# Refining a minibinder against a heme NO-binding domain

The target was a heme NO-binding domain-containing protein from Halieaceae, and its sequence may cover just one domain: MYGIINSSFKKYIVEVYGDEQGAEISDSSGVKPEVFNEYRRHDDENTLALLKAAVEFTGETPDHHLRQFGRFWVRRVATNDFRGLIDSYGGDFVSLIQNLNSMHKEISGTFLDYSPPSFAIKELTESRYSVTYQSHRQGFTPFVLGILEELGDFYGLVTTIEAVETTLSDKGEKSVICIEIPKKVLEV

The starting design was a 67-residue minibinder: SLSLKEQLQMIRFKMMMFMAFQFIADPGGDGGLSEEEEEKLDEAMMKLLEKYEELEEQYEEEKRKQQ

The predicted pose of the binder on its target:
């Protein structure tokens, strides 16, 4: 994984739990300082060690931390002016999710043998959607939930994740995420 | 059309979301990518960074001309 994942996870811990806990996560995980070099890739075991240390110090589950880290990634890492970005990207949540596949393919291209993660969104009713997430890696659906929740919040919508159905296989993980996206909240 | 500033924000978002997708999908060189495939992925990311830097330079040049 790129070191920006490791440094961002530490920043997430600092934001929620404070500087002392951020330092403790680094120390108790046993990772070397070089794994925080953002433009270099490091073994996944380093990232998992940081997650394990966070679970041990906070008492929260791995799924909890992955979900909160997904929210942090959108809020702090992927953008610093979300309104400007949303206006550029087509102005609504559904369009943004559709564009995530586009962005992934733009960067990875067709030269890789594996399928990148995919996001498909389908309207079930006027206010309900299903997002189908597929990936070769298992256990990261909570991170995707955090991303979707934070993106919804930035559109000023009360997005509610109503159901998650996950299927595991030798090809990875598939989750069908049912989301309620009500019409714009009215103030009276 | 998008301003240069908006184009820069767009590329940054793409790069950062791509890294999140690698976190989700890429098992870190042990799961599904050969060393050669990993290098090609790094090259693709470096090309996107170069494009970002070119646009950033154009933005700074336009900013100087408007002063």
């Amino acid at each position: 994984m790129y070191g920006i994942i490791n440094s961002s996870f530490k920043k997430y811990i600092v934001e929620v739990y404070g500087d002392e806990q951020g330092a403790e996560i680094s120390d108790s995980s046993g990772v070397k300082p070089e794994v925080f070099n953002e433009y270099r890739r490091h073994d996944d075991e380093n990232t998992l060690a940081l997650l394990k240390a966070a679970v041990e110090f906070t008492g929260e589950t791995p799924d909890h931390h992955l979900r909160q880290f997904g929210r942090f990634w959108v809020r702090r890492v992927a953008t610093n002016d979300f309104r400007g970005l949303i206006d550029s990207y087509g102005g609504d949540f559904v369009s943004l999710i559709q564009n995530l596949n586009s962005m992934h393919k733009e960067i990875s291209g067709t030269f890789l043998d594996y399928s990148p993660p995919s996001f498909a969104i389908k309207e079930l009713t006027e206010s309900r959607y299903s997002v189908t997430y597929q990936s070769h890696r298992q256990g990261f659906t909570p991170f995707v939930l955090g991303i979707l929740e934070e993106l919804g919040d930035f559109y000023g919508l009360v997005t509610t994740i109503e159901a998650v159905e996950t299927t595991l296989s030798d090809k990875g993980e598939k989750s069908v995420i049912c989301i309620e996206i009500p019409k714009k909240v009215l103030e009276v | 059309s998008l301003s240069l500033k908006e184009q820069l924000q767009m590329i940054r978002f793409k790069m950062m979301m791509f890294m999140a997708f690698q976190f989700i999908a890429d098992p870190g060189g042990d799961g599904g990518l050969s060393e050669e495939e990993e290098e090609k992925l790094d090259e693709a990311m470096m090309k996107l960074l170069e494009k970002y830097e070119e646009l950033e330079e154009q933005y700074e040049e336009e900013k100087r001309k408007q002063q």

The binder had two helices joined by a loop. Its first helix lay along a largely nonpolar target surface that included Leu85, Met103, Trp73 and Phe143. Its loop and second helix met target residues such as Arg41, Phe111 and Tyr114.

All structures and effects here came from computational prediction, and real binding may differ. Each trial altered the working design, meaning the best so far, and was compared with it. Changes made together shared one outcome, so their separate effects were uncertain.

## Trial 1: F18H and G28H

Binder Phe18 packed against target Ile107 and Ser108, while the backbone of Gly28 hydrogen-bonded to target Asp44. With histidine at both positions, binding was predicted to weaken. No reliable pose emerged, so the cause was unclear, though polar histidine may have suited the isoleucine poorly.

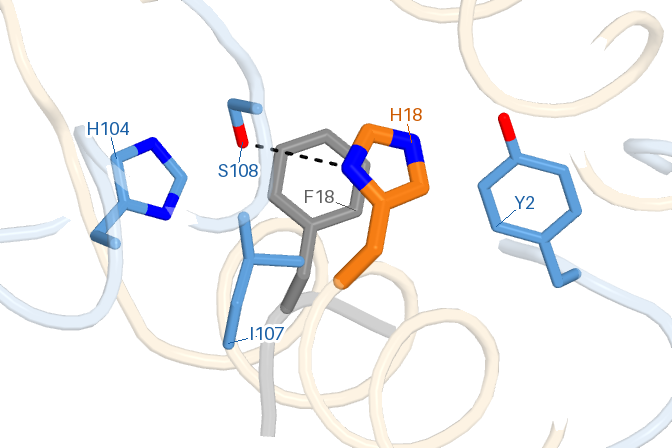
F18H near target Tyr2, His104, Ile107 and Ser108, with the old side chain gray, the new one orange and target residues blue. Here and below, any dashes link polar atoms that lie close in one sampled model; the text follows the consensus of the predictions, so the two can differ.

## Trial 2: Q9N and Q22N

Binder Gln9 grazed target Asp81 and Leu85, and Gln22 hydrogen-bonded to target Tyr114. The predicted effect of shortening both was an improvement, and this became the working design.

Asn9 hydrogen-bonded to the target's Asp81 backbone, while Asn22 met target Tyr2 and made a backbone hydrogen bond to Arg137. The pose shifted, and binder Arg12 gained a salt bridge with target Asp81. The shorter amides may have let the helix settle more favorably.

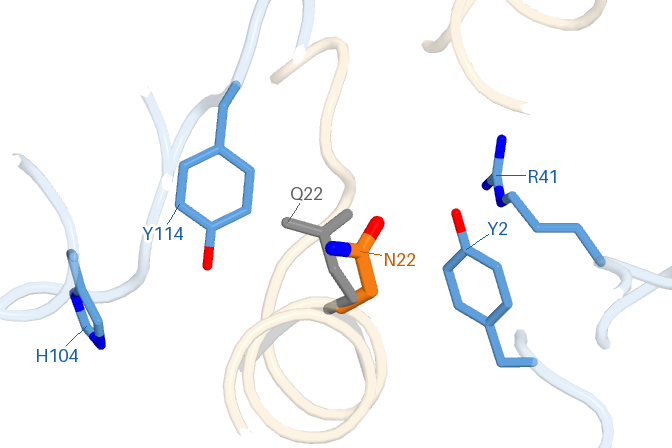
Q22N with target Tyr2, Arg41, His104 and Tyr114.

## Trial 3: M19Y and D30T

Binder Met19 rested on target Tyr2, Ile4 and Tyr39, whereas Asp30 only brushed target His136. Modelled binding fell sharply. Tyr19 added target Trp73 and Thr30 made no lasting contact, but the pose moved and binder Arg12 lost its salt bridge. The rigid ring may have fitted less easily than flexible methionine.

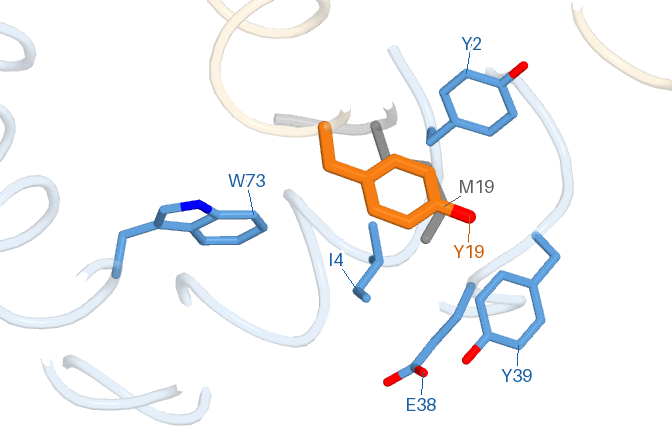
M19Y with target Tyr2, Ile4, Glu38, Tyr39 and Trp73.

## Trial 4: M17L and L49V

Binder Met17 spanned target Met103 and Ile107, and Leu49 touched target Tyr39. This pair hurt predicted binding. Val49 kept its partner, but Leu17 reached only Met103, suggesting that methionine's longer reach was useful.

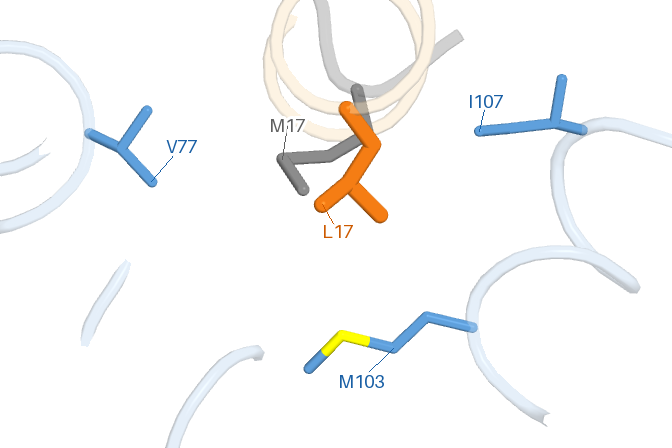
M17L with target Val77, Met103 and Ile107.

## Trial 5: M16E, F23L and M46L

Binder Met16 lay on target Arg76 and Phe82, and Met46 on target Tyr39. Binder Phe23 occupied a pocket lined by target Met1, Ile5, Phe69, Phe140 and Phe143. The variant was expected to stick less well than the working design.

Glu16 formed a salt bridge with Arg76 but left Phe82, and Leu46 barely reached Tyr39. Leu23 kept the same neighbors, though it probably filled the pocket less fully.

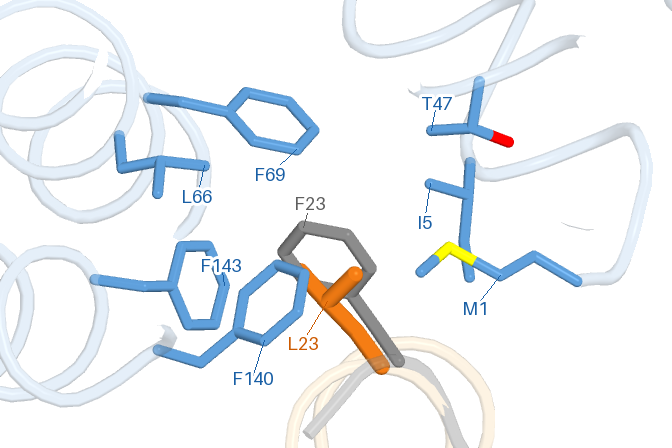
F23L with target Met1, Ile5, Thr47, Leu66, Phe69, Phe140 and Phe143.

## Trial 6: F13N, M16T and D42Y

Binder Phe13 packed against target Phe82, Leu85, Ile86 and Met103. Binder Met16 touched target Arg76 and Phe82, and Asp42 skimmed target Arg40. The computed outcome was a large loss, with no trustworthy pose. Putting small polar residues at 13 and 16 plausibly left a hydrophobic patch poorly covered.

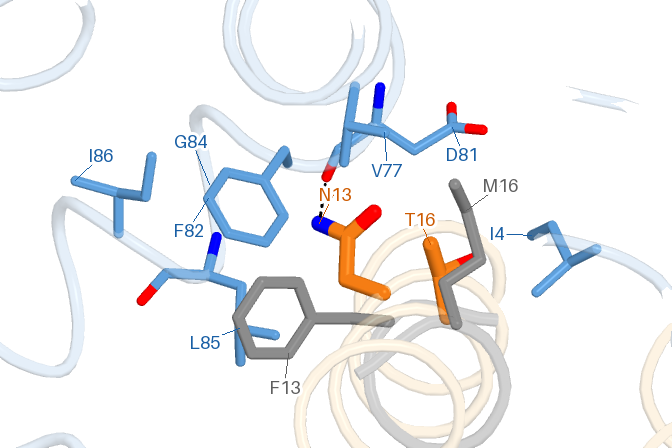
F13N and M16T with target Val77, Asp81, Phe82, Leu85 and Ile86.

## Trial 7: A25S and L41Q

Binder Ala25 sat against target Pro116 and Pro117, and Leu41 against target Arg41 and Phe111. Binding was predicted to strengthen, and both changes entered the working design.

Ser25 kept the proline contacts and hydrogen-bonded to the target's Ser115 backbone. Gln41 hydrogen-bonded to target Arg41 and the Leu112 backbone. Loops often leave backbone groups unpaired, which probably made these polar side chains good partners.

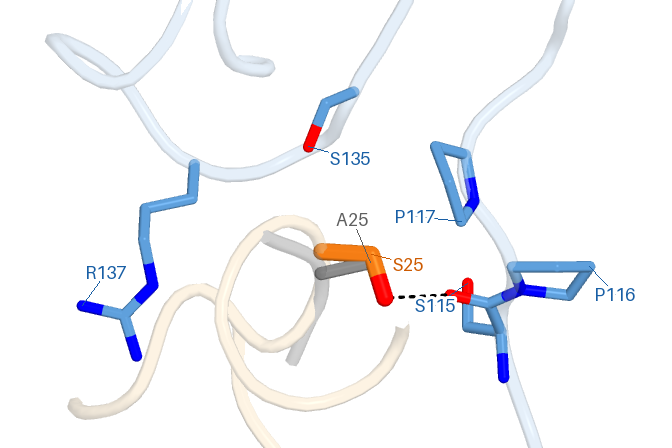
A25S with target Ser115, Pro116, Pro117, Ser135 and Arg137.

## Trial 8: F13I and D42G

Binder Phe13 now touched target Val77, Phe82, Leu85, Ile86 and Met103. Binder Asp42 hydrogen-bonded to target Tyr2 and formed a salt bridge with Arg41. The modelled effect was a large reduction in binding.

Ile13 retained only Phe82 and Leu85, so being nonpolar was apparently not enough. Gly42 gave up both polar interactions and may also have loosened its helix.

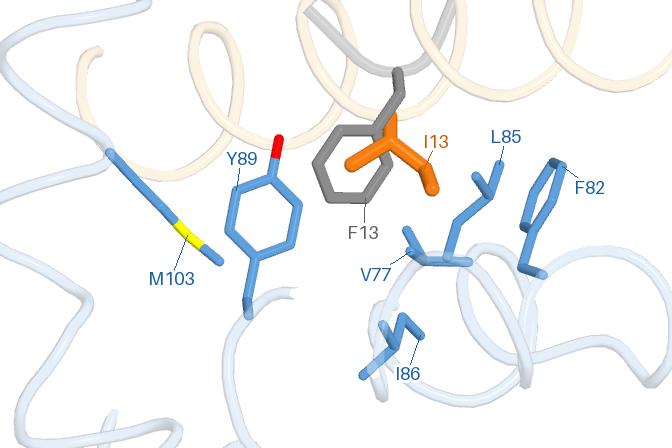
F13I with target Val77, Phe82, Leu85, Ile86, Tyr89 and Met103.

## Trial 9: N22E and F23L

Binder Asn22 touched target Tyr2, and Phe23 still sat in its pocket. Predicted binding dropped steeply. Glu22 gained a salt bridge with target Arg41, but Leu23 lost target Phe69, and binder Phe18 and Phe21 both left target Tyr114. The new charge pair seemingly could not offset poorer packing.

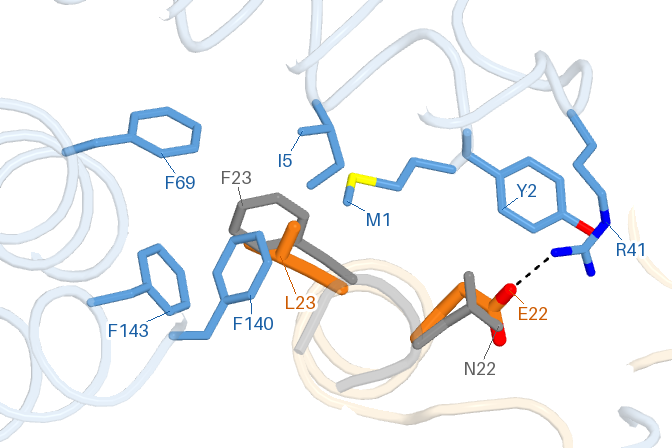
F23L and N22E with target Met1, Tyr2, Ile5, Arg41, Phe69, Phe140 and Phe143.

## Trial 10: A20L, F23W and G28P

Binder Ala20 touched only target Trp73, Phe23 held the pocket, and Gly28 had no stable contact. These changes helped predicted binding and were carried forward.

Leu20 reached target Phe143 as well as Trp73. Trp23 kept its predecessor's contacts and added target Thr47, so both side chains probably filled spare space. Pro28 only grazed target Asp44 and Arg137, but may have stiffened the binder's loop.

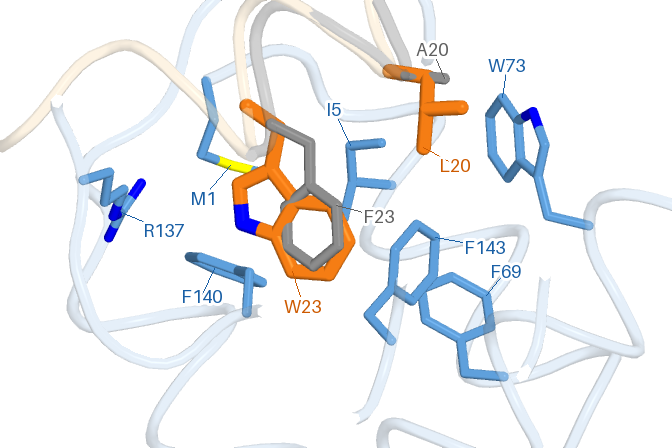
F23W and A20L with target Met1, Ile5, Phe69, Trp73, Arg137, Phe140 and Phe143.

## Trial 11: M19K and M46F

Binder Met19 covered target Tyr2, Ile4 and Tyr39, while Met46 scarcely touched Tyr39. The variant was expected to bind less well. Lys19 hydrogen-bonded to the target's Glu38 backbone but lost Tyr39, and Phe46 found no steady partner. This nonpolar patch probably preferred an uncharged chain.

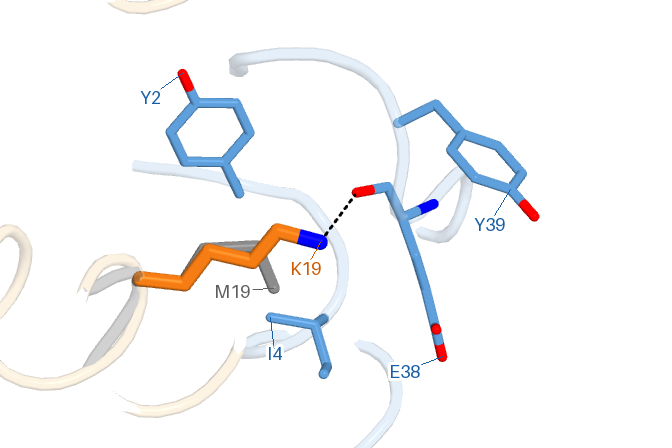
M19K with target Tyr2, Ile4, Glu38 and Tyr39.

## Trial 12: D26T and A44E

Binder Asp26 lightly touched target Arg41 and Arg137, and Ala44 packed against target Phe111. The computed outcome was a wash, so neither change was kept. Thr26 made a backbone hydrogen bond to Arg137, and Glu44 still met Phe111. Both positions may have had some tolerance for substitution.

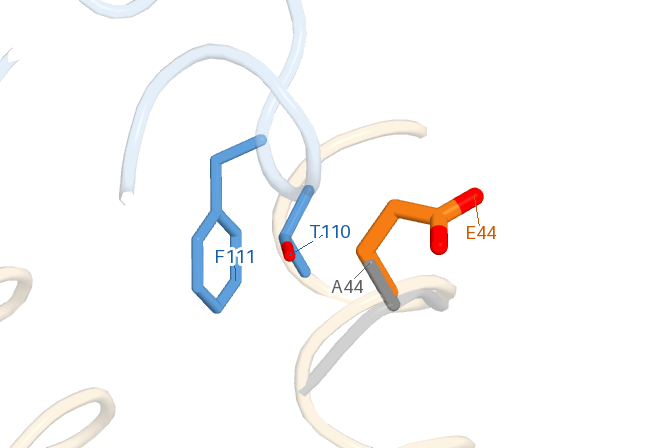
A44E with target Thr110 and Phe111.

## Trial 13: K5E, L20M and L48I

Binder Lys5 grazed target Asp81, Leu20 lay against target Trp73 and Phe143, and Leu48 touched target Phe111. Binding was predicted to weaken.

Glu5 lost contact, Met20 added target Ile5 and Phe69, and Ile48 added target Thr110, which binder Lys14 no longer hydrogen-bonded to. These contacts gave no clear explanation, although an acid near Asp81 may have been unfavorable.

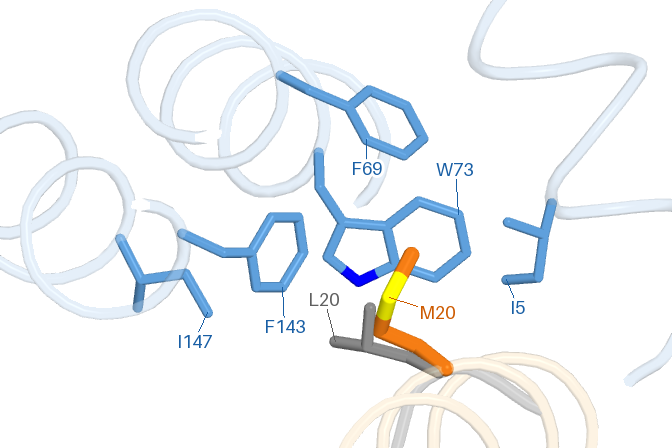
L20M with target Ile5, Phe69, Trp73, Phe143 and Ile147.

## Trial 14: L20F and M45K

Binder Leu20 bridged target Trp73 and Phe143, while Met45 packed against target Tyr2, Tyr39 and Phe111. The predicted effect was a severe reduction in binding.

Phe20 traded Phe143 for target Ile4, Ile5, Ser8, Phe69 and Val77, and binder Asn9 and Arg12 lost hold of target Asp81. The ring may have displaced the helix. Lys45 paired with target Asp113, but left both tyrosines and approached the like charge of target Arg41.

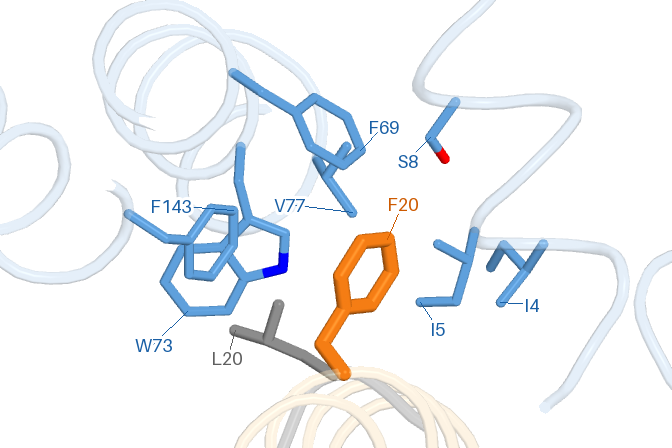
L20F with target Ile4, Ile5, Ser8, Phe69, Trp73, Val77 and Phe143.

## Trial 15: R12E, W23F and D26V

Binder Arg12 formed a salt bridge with target Asp81, Trp23 filled the pocket, and Asp26 brushed target Arg41 and Arg137. Modelled binding went down markedly.

Glu12 lost the salt bridge and was probably repelled by Asp81. Phe23 lost target Thr47 and the backbone hydrogen bond to Arg137, although Val26 made one instead. The result again fitted a preference for a large ring at 23.

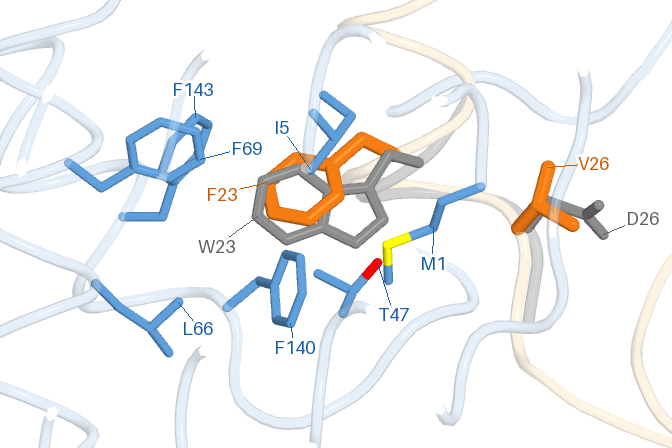
W23F and D26V with target Met1, Ile5, Thr47, Leu66, Phe69, Phe140 and Phe143.

## Trial 16: K5R, F18M and Q41N

Binder Lys5 barely reached target Asp81, and Phe18 nestled among target Tyr2, Ile107, Phe111 and Tyr114. Binder Gln41 hydrogen-bonded to target Arg41 and Leu112. The combination hurt predicted binding badly.

Arg5 gained a salt bridge with Asp81, but Met18 lost Tyr114 and Asn41 lost the bond to Arg41. Ring packing at 18 and reach at 41 may both have mattered.

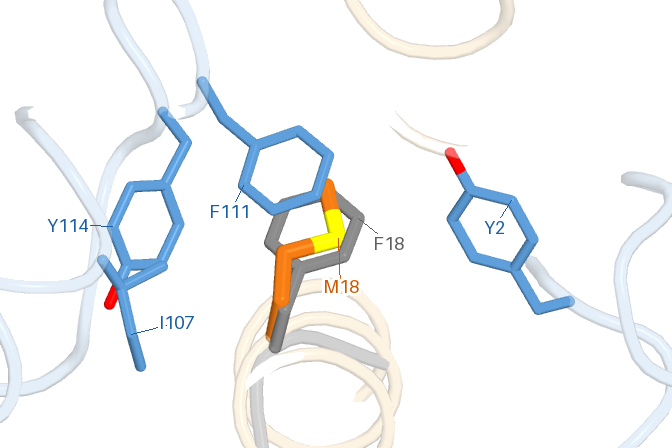
F18M with target Tyr2, Ile107, Phe111 and Tyr114.

## Trial 17: M16L, F18Y and L20R

Binder Met16 touched target Arg76 and Phe82, Phe18 sat in its aromatic cluster, and Leu20 met target Trp73 and Phe143. The variant was expected to bind far less well.

Tyr18 kept its neighbors and hydrogen-bonded to target Arg41, but Leu16 lost Arg76 and Arg20 lost Phe143. Placing a charge in hydrophobic surroundings at 20 was a likely cost.

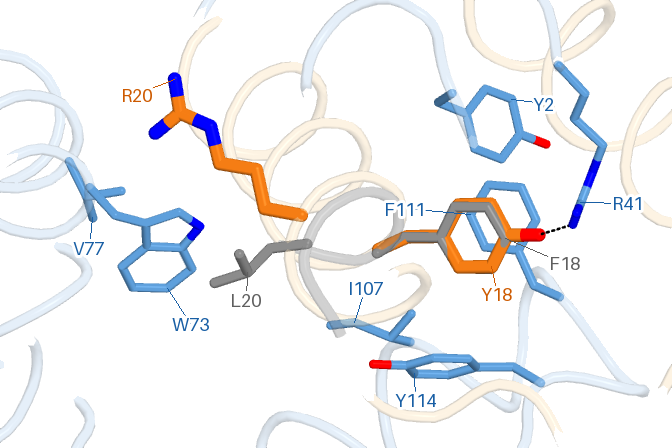
F18Y and L20R with target Tyr2, Arg41, Trp73, Val77, Ile107, Phe111 and Tyr114.

## The final design

The best design came from trial 10 and carried Q9N, A20L, Q22N, F23W, A25S, G28P and L41Q. It was predicted to bind far better than the start, with a confidently modelled interface.

Final sequence: SLSLKEQLNMIRFKMMMFMLFNWISDPPGDGGLSEEEEEKQDEAMMKLLEKYEELEEQYEEEKRKQQ

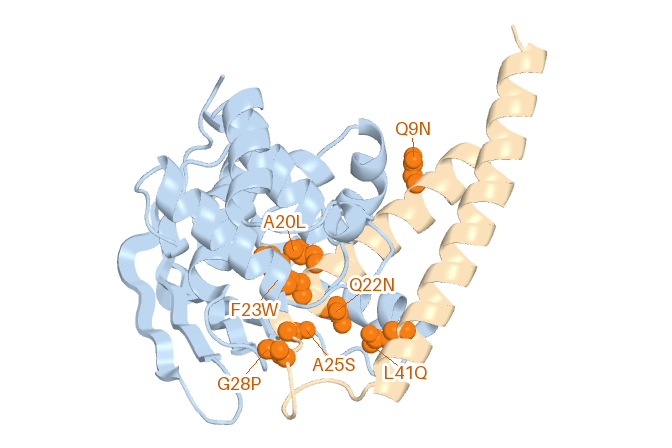
The whole final complex, with the target pale blue, the binder pale orange and side chains differing from the start as orange spheres.

## What this target wants

The predictions favored a hydrophobic first helix with side chains sized to their sites. On the binder, that meant tryptophan at 23 in the pocket by target Phe69 and Phe140, leucine at 20 against target Trp73 and Phe143, and phenylalanine at 13 and 18. Flexible methionines suited 16, 17, 19 and 45. Binder Phe21 and Ile24 also packed against the target but were never varied.

Around this core, the predictions favored well-placed polar groups: binder Asn9 and Arg12 at target Asp81, Ser25 at the target's Ser115 backbone, and Gln41 and Asp42 at target Arg41.

They disfavored variants with smaller side chains at binder positions 13 or 23, aromatic rings at 19 or 20, charges at 16, 19, 20 or 45, or an acid facing target Asp81. A new salt bridge did not rescue predicted binding when packing was lost alongside it.